The target is ribonuclease VapC from Actinomycetes.

Target sequence: MSRFLVDTSVWSLAYRRDTPPDVSQVAALRSALVGGEYVAITGMVLLELLRGFLPPRAQDRIMNDLAALELIEPTRDDYVEAARLANTCRQAGVQLGSVDALLAQLAISRHLEMLTTDRDFENAARVVPLQVWRLA

Starting minibinder sequence: DPLVAALRAGREPTPADWLAARLALLTFLYEARIADDPPDSREARAERRELRRIQRRMGARIRELERQ

Predicted structure:
Amino acid sequence: MSRFLVDTSVWSLAYRRDTPPDVSQVAALRSALVGGEYVAITGMVLLELLRGFLPPRAQDRIMNDLAALELIEPTRDDYVEAARLANTCRQAGVQLGSVDALLAQLAISRHLEMLTTDRDFENAARVVPLQVWRLA
Amino acid sequence: DPLVAALRAGREPTPADWLAARLALLTFLYEARIADDPPDSREARAERRELRRIQRRMGARIRELERQ
Repeated sequence: MSRFLVDTSVWSLAYRRDTPPDVSQVAALRSALVGGEYVAITGMVLLELLRGFLPPRAQDRIMNDLAALELIEPTRDDYVEAARLANTCRQAGVQLGSVDALLAQLAISRHLEMLTTDRDFENAARVVPLQVWRLA
Repeated sequence: DPLVAALRAGREPTPADWLAARLALLTFLYEARIADDPPDSREARAERRELRRIQRRMGARIRELERQ
């Protein structure tokens, strides 16, 4: 049973209006939604999605529909551990920005698999106990 | 929207309310991907066929939950 944390990269592709859906991460998102599997977003992902990718007429509808998803937020401890995670990754030659380190920390601490197209998370998964979904 | 109505009223959403909200999100995601396609394009027809299959399957599940 999958438990996903979906980042902005996958949501942006899922909402793209003029590109065929041939990205496996989008297919995995759709399958998880059909199957009733756990799908989470963060406040930062919601902010990024609403800010730049949705027509105004759809925003209220999307906000209501996103209520179907678990919204998770960092605690104070999550911010501290995300900083430690970023430092661990940097020492191994993997650069994560602060937002990405926070997402990775949330995925680890909440036992979630990341659904993303960003290779930085795949690189981080070789260094820290982050699970990143891949097409088998 | 049953989920939105329940939340605004302070009622506990039912399992059917949650599943209907997921179907609404799926419907929007499918429609968004073809919104600028020509009518009757091959891609738009394929996406609509898949959405109709999902709607029938999930719709049946929603109705079953409503009977419980």

All structures and outcomes described here are computed predictions, not laboratory measurements.

Trial 1 makes the substitution D36K in the binder's second helix, and predicted affinity increases sharply. The aspartate only grazes target R17, whereas the lysine hydrogen bonds to target T19 and the backbone of target L13. Its length and terminal amine probably let it reach acceptors that aspartate cannot use. Contacts shift elsewhere too: binder L29 meets target L29 and R30, while binder E47 loses its salt bridge to target R30. D36K joins the parent sequence, the best design so far and the basis for the next trial.

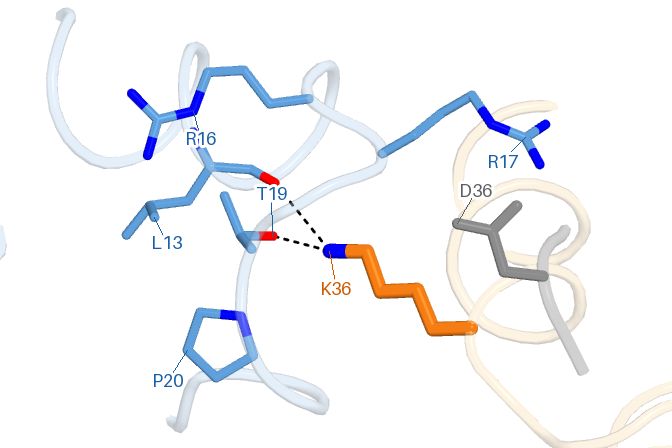
D36K beside target L13, R17 and T19, with the old binder laid onto the new pose (old side chain gray, new one orange, target residues blue). Dashes in these pictures mark polar contacts in a single prediction; a bond that most other predictions lack is treated as absent in the text.

Trial 2 tests Y30Q, also in the second helix, and computed binding goes down steeply. The tyrosine lies against target R30, but the glutamine variant cannot be placed reliably on the target. An aromatic ring offers arginine a broad surface that glutamine may be unable to replace.

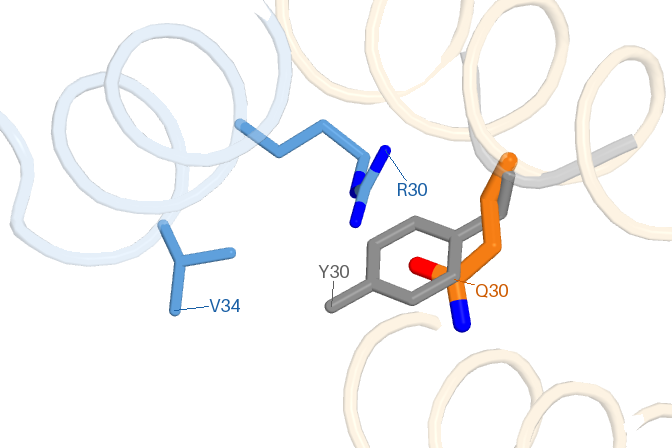
Y30Q near target R30 and V34, with the variant laid onto the earlier design's pose.

In trial 3, L26M has a strongly negative predicted effect. This second-helix leucine nestles against target R30, L33 and V34, and with methionine the binding arrangement becomes uncertain. Both side chains are hydrophobic, and the contacts do not explain why the swap costs so much in this sequence.

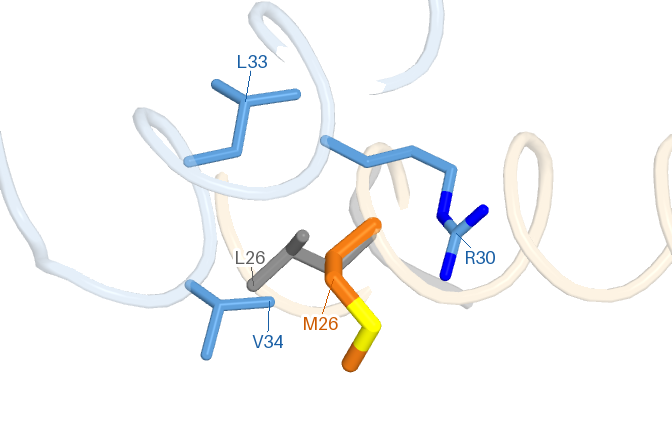
L26M with target R30, L33 and V34.

Trial 4 moves to the third helix with I54V, which leaves predicted affinity essentially unchanged. Isoleucine just brushes target V34, and valine settles against it. Either branched hydrophobic residue seems adequate here, and the parent sequence keeps I54.

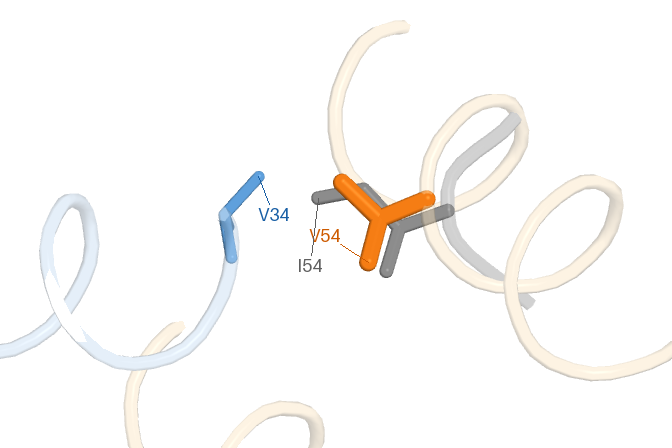
I54V next to target V34.

With R33L in trial 5, the modelled interface improves. The arginine, on the second helix, forms a salt bridge with target D22 but also sits against the positively charged target R30. Leucine gives up the bridge, keeps contact with R30 and adds target P21, which binder D37 now meets as well. Relief from charge repulsion, together with nonpolar contact, plausibly outweighs the lost bridge. R33L is carried forward.

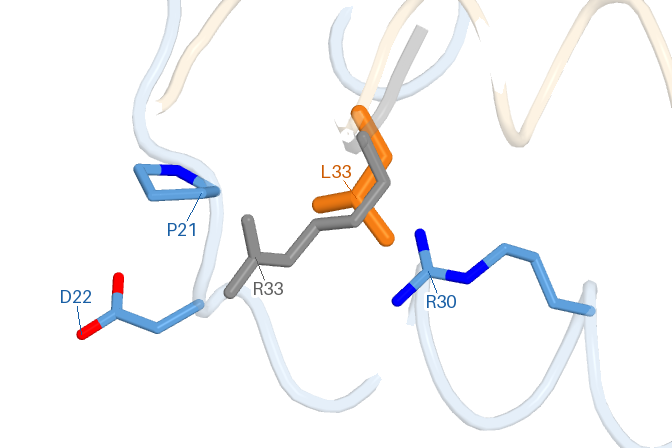
R33L among target P21, D22 and R30.

Trial 6 introduces A24D, which is expected to reduce affinity greatly. The second-helix alanine lies just within reach of target D65, so aspartate brings like charges together. Repulsion is the likely cause, and binder R22 also loses its hydrogen bond to the backbone of target L33.

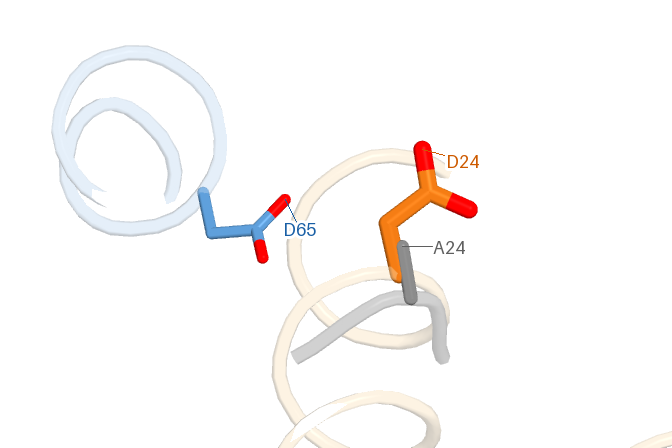
A24D alongside target D65.

Trial 7 tries I54N, and predicted affinity decreases sharply. In the current parent sequence, the isoleucine rests on target V34, while the asparagine variant has no dependable placement. Since valine is tolerated, the trouble is probably polarity at a hydrophobic contact more than a smaller side chain.

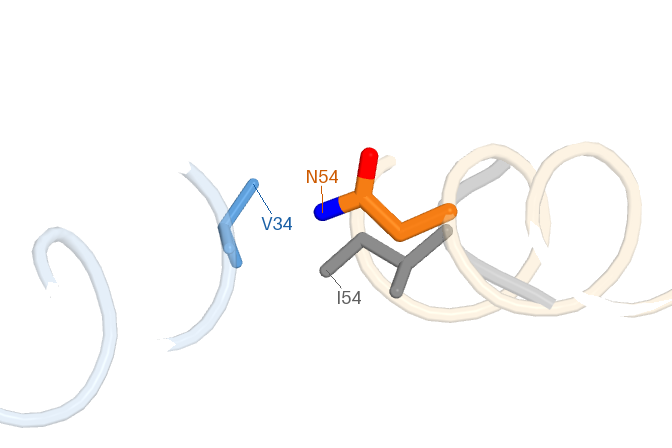
I54N near target V34, with the variant overlaid on the earlier design's pose.

For D1L in trial 8, the predicted effect is neutral. Leucine in the binder's N-terminal loop makes fuller contact with target N64 than aspartate does. A contact at a potentially mobile chain end may be worth little, and D1 stays.

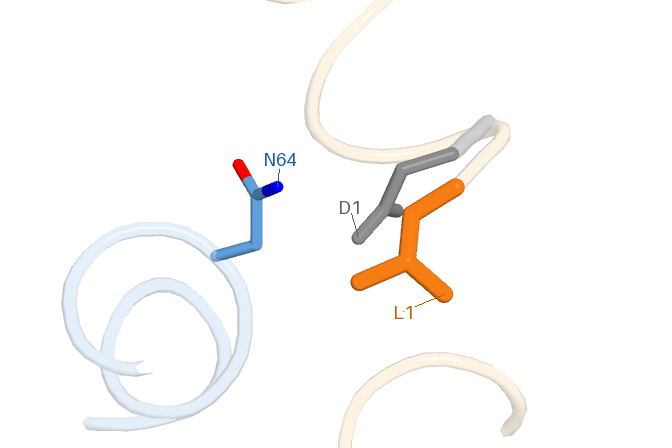
D1L beside target N64.

Trial 9 makes K36G, and the modelled interface deteriorates badly. In the parent sequence, the lysine hydrogen bonds to target T19 and the backbones of target L13 and R16, while lying along target R17 and P21. Glycine keeps only a faint contact with R17. Losing that network probably explains the drop, though glycine may also loosen the helix.

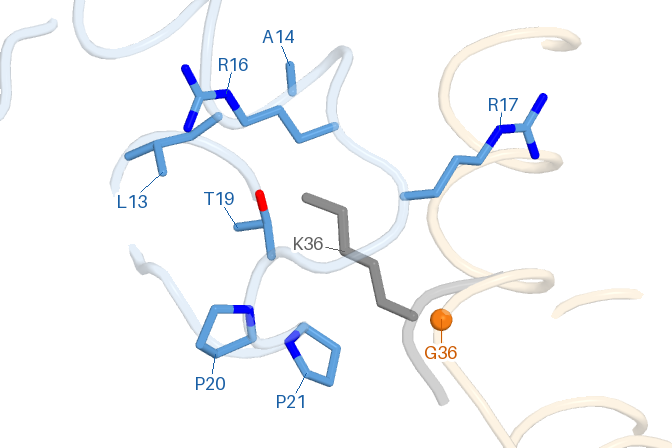
K36G with target L13, R16, R17, T19 and P21.

In trial 10, R22I is expected to reduce affinity by a wide margin. From the second helix, the arginine hydrogen bonds to the backbones of target L33 and E37 and leans on target L33 and G36. No trustworthy complex emerges with isoleucine. Its side chain cannot donate hydrogen bonds, which suggests that those bonds help anchor the binder.

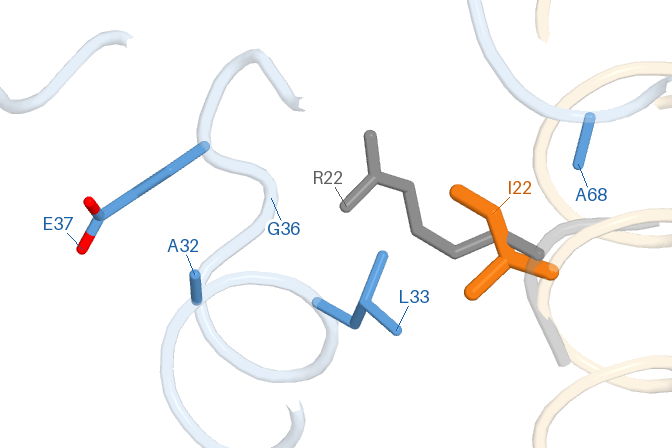
R22I near target L33, G36 and E37, with the variant laid onto the earlier design's pose.

Trial 11 tests K36A, and computed binding goes down a long way. Alanine touches target P21 but makes none of the lysine's hydrogen bonds. Because alanine suits helices well, the result points to the missing lysine interactions, more than backbone flexibility, as the problem it shares with glycine.

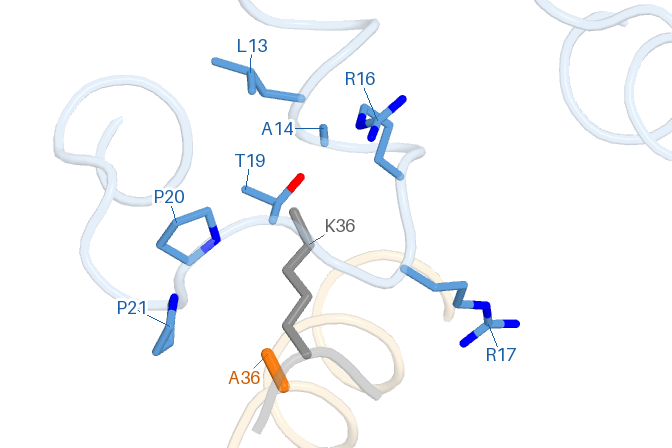
K36A with target L13, R16, R17, T19 and P21.

Next door, A35K in trial 12 has a large negative predicted effect. Alanine sits at the edge of target R17, and lysine puts a positive charge near that arginine, probably repelling it. The residue type favored at binder position 36 meets quite different surroundings just one position away.

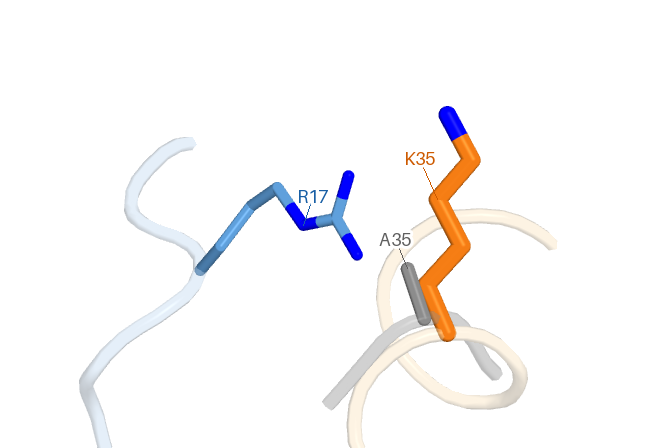
A35K next to target R17.

Trial 13 puts E31Y into the second helix, and predicted affinity decreases greatly. The glutamate has only marginal contact with target R61, yet the tyrosine variant cannot be positioned with confidence. Lost charge attraction or the ring's bulk could be responsible, but the contacts do not settle it.

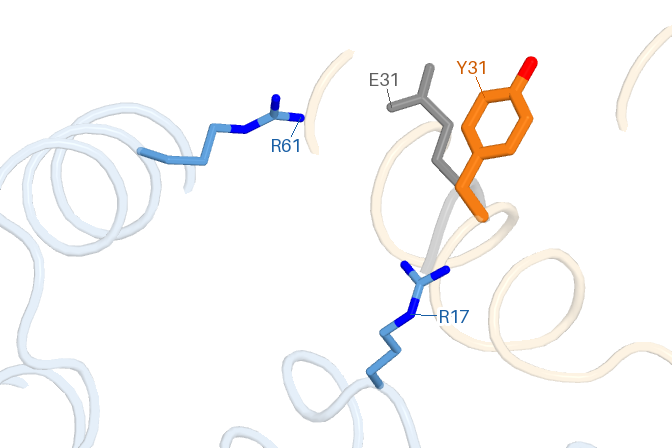
E31Y with target R17 and R61.

Trial 14 makes D37Y, in the loop after the second helix, and computed binding goes up. Both side chains contact target P21, but aromatic rings tend to pair well with proline, which may explain the gain. Binder L29 also picks up a contact with target W11. D37Y enters the parent sequence.

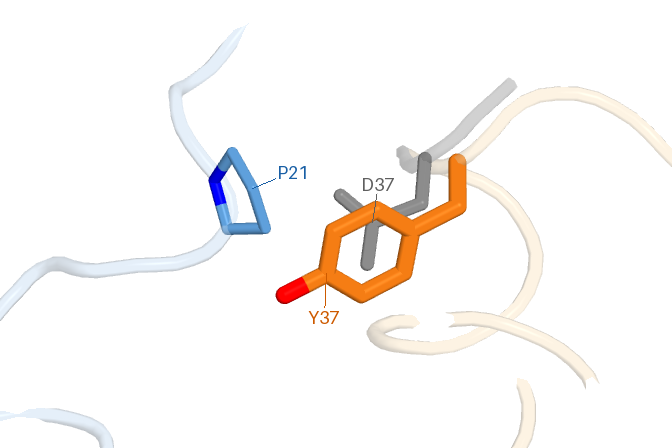
D37Y beside target P21.

Trial 15 repeats K36G with binder Y37 present, and the predicted effect is again strongly negative. The hydrogen bonds to target L13, R16 and T19 disappear, leaving glycine to skim target R17, T19 and P21. A new backbone hydrogen bond from binder E31 to target R17 apparently cannot compensate.

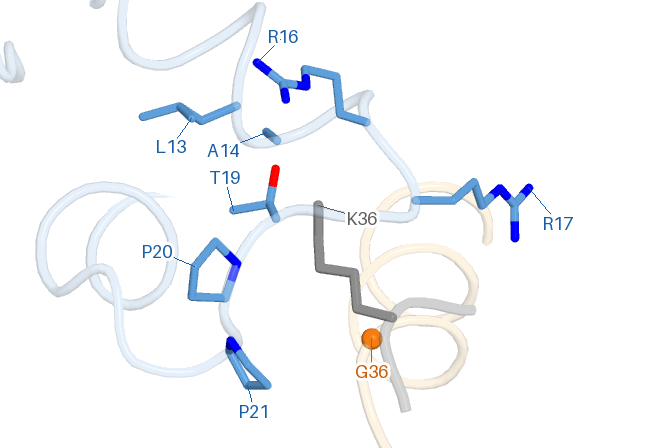
K36G near target L13, R16, R17, T19 and P21.

Trial 16 revisits K36A, and predicted affinity decreases, clearly but less severely than before. Alanine again retains target P21 and loses the hydrogen bonds. The neighboring binder Y37 may cushion the loss, but the parent sequence keeps its lysine.

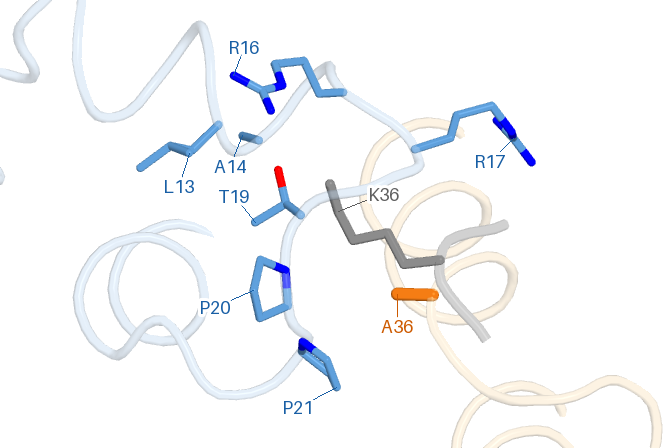
K36A near target L13, R16, R17, T19 and P21.

In trial 17, F28S is expected to enhance affinity. Phenylalanine on the second helix lies against target Y15 and R61, whereas serine hydrogen bonds to target D65. Farther along, binder A35 and K36 gain contact with target R17. The new bond may help, or removing the bulky ring may let the helix settle more comfortably. F28S is carried forward.

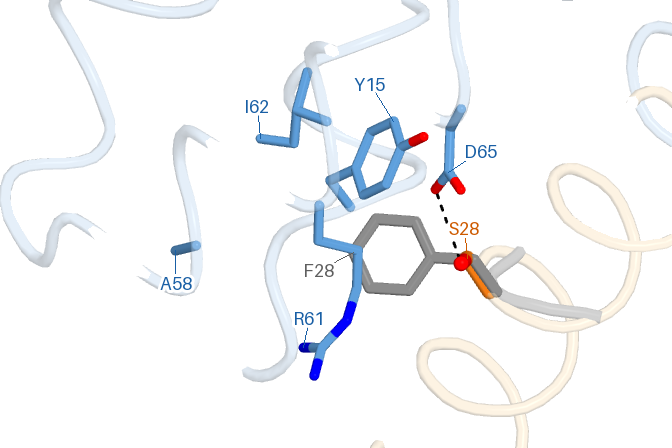
F28S among target Y15, R61 and D65.

Trial 18 returns to L26M, and this time computed binding holds steady. Methionine meets target L33 and V34, just as leucine does. The parent sequence has gained R33L/D37Y/F28S since trial 3, which may make the interface more forgiving, although no single substitution can take the credit. Binder L26 stays.

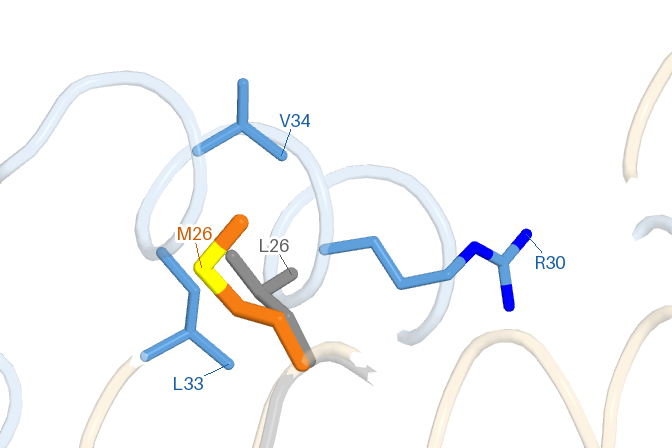
L26M beside target R30, L33 and V34.

Trial 19 tests S28D, and predicted affinity is about the same. Aspartate loses the hydrogen bond to target D65 and brings a like charge close to it, while making contact with both D65 and target R61. The nearby arginine may offset the repulsion. The tie also suggests that F28S owes more to removing the ring than to serine's hydrogen bond. Binder S28 is retained.

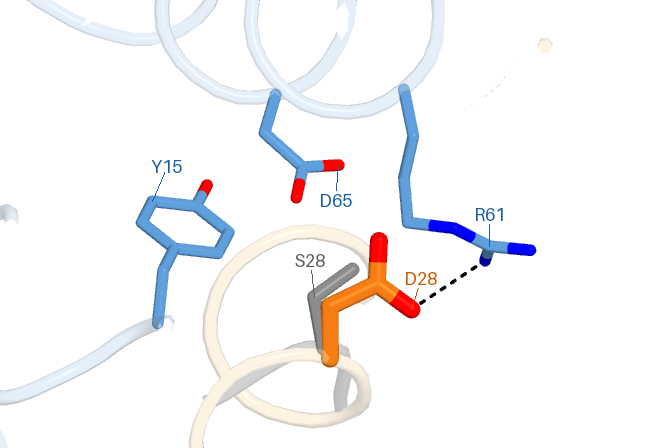
S28D with target Y15, R61 and D65.

The best design overall is the one from trial 17, F28S/R33L/D36K/D37Y, with a confidently modelled interface and much higher predicted affinity than the starting sequence.

Final sequence: DPLVAALRAGREPTPADWLAARLALLTSLYEALIAKYPPDSREARAERRELRRIQRRMGARIRELERQ

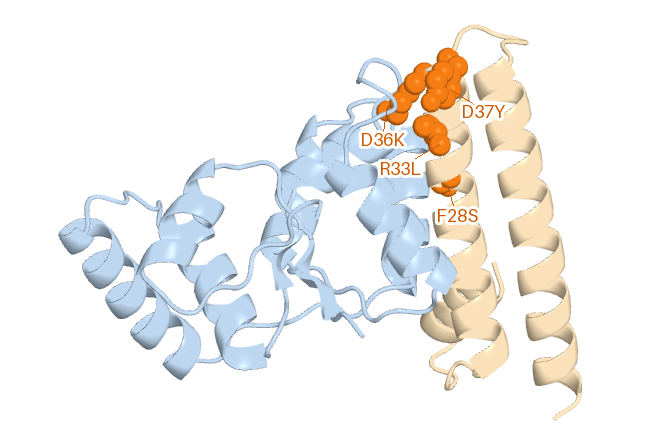
The whole final complex, with the target pale blue, the binder pale orange and side chains that differ from the start as orange spheres.

Against this VapC, the predictions favor a binder whose second helix combines a hydrophobic face with long hydrogen bond donors that reach the target's backbone. Binder R22 serves target L33 and E37, while binder K36 serves target L13 and R16 and also bonds to T19. Every replacement tried for either residue lowers computed binding.

Between those anchors, binder L25, L26 and L29 cover a patch that includes target W11, Y15, L33 and V34, although only position 26 is tested, and methionine there is at best neutral. Beside target R30, the predictions prefer tyrosine to glutamine at binder position 30, and leucine to arginine at position 33. They also favor an aromatic ring at binder position 37 against target P21, a small polar residue at position 28, and isoleucine or valine over asparagine at position 54 against target V34. Binder E31 fares far better than tyrosine, for unclear reasons.

The main thing the predictions advise against, besides removing an anchor, is placing like charges together: an acid at binder position 24 near target D65, or a base at binder position 33 or 35 near target R30 or R17. Aspartate at binder position 28 is tolerated, perhaps because target R61 supplies an opposite charge close by.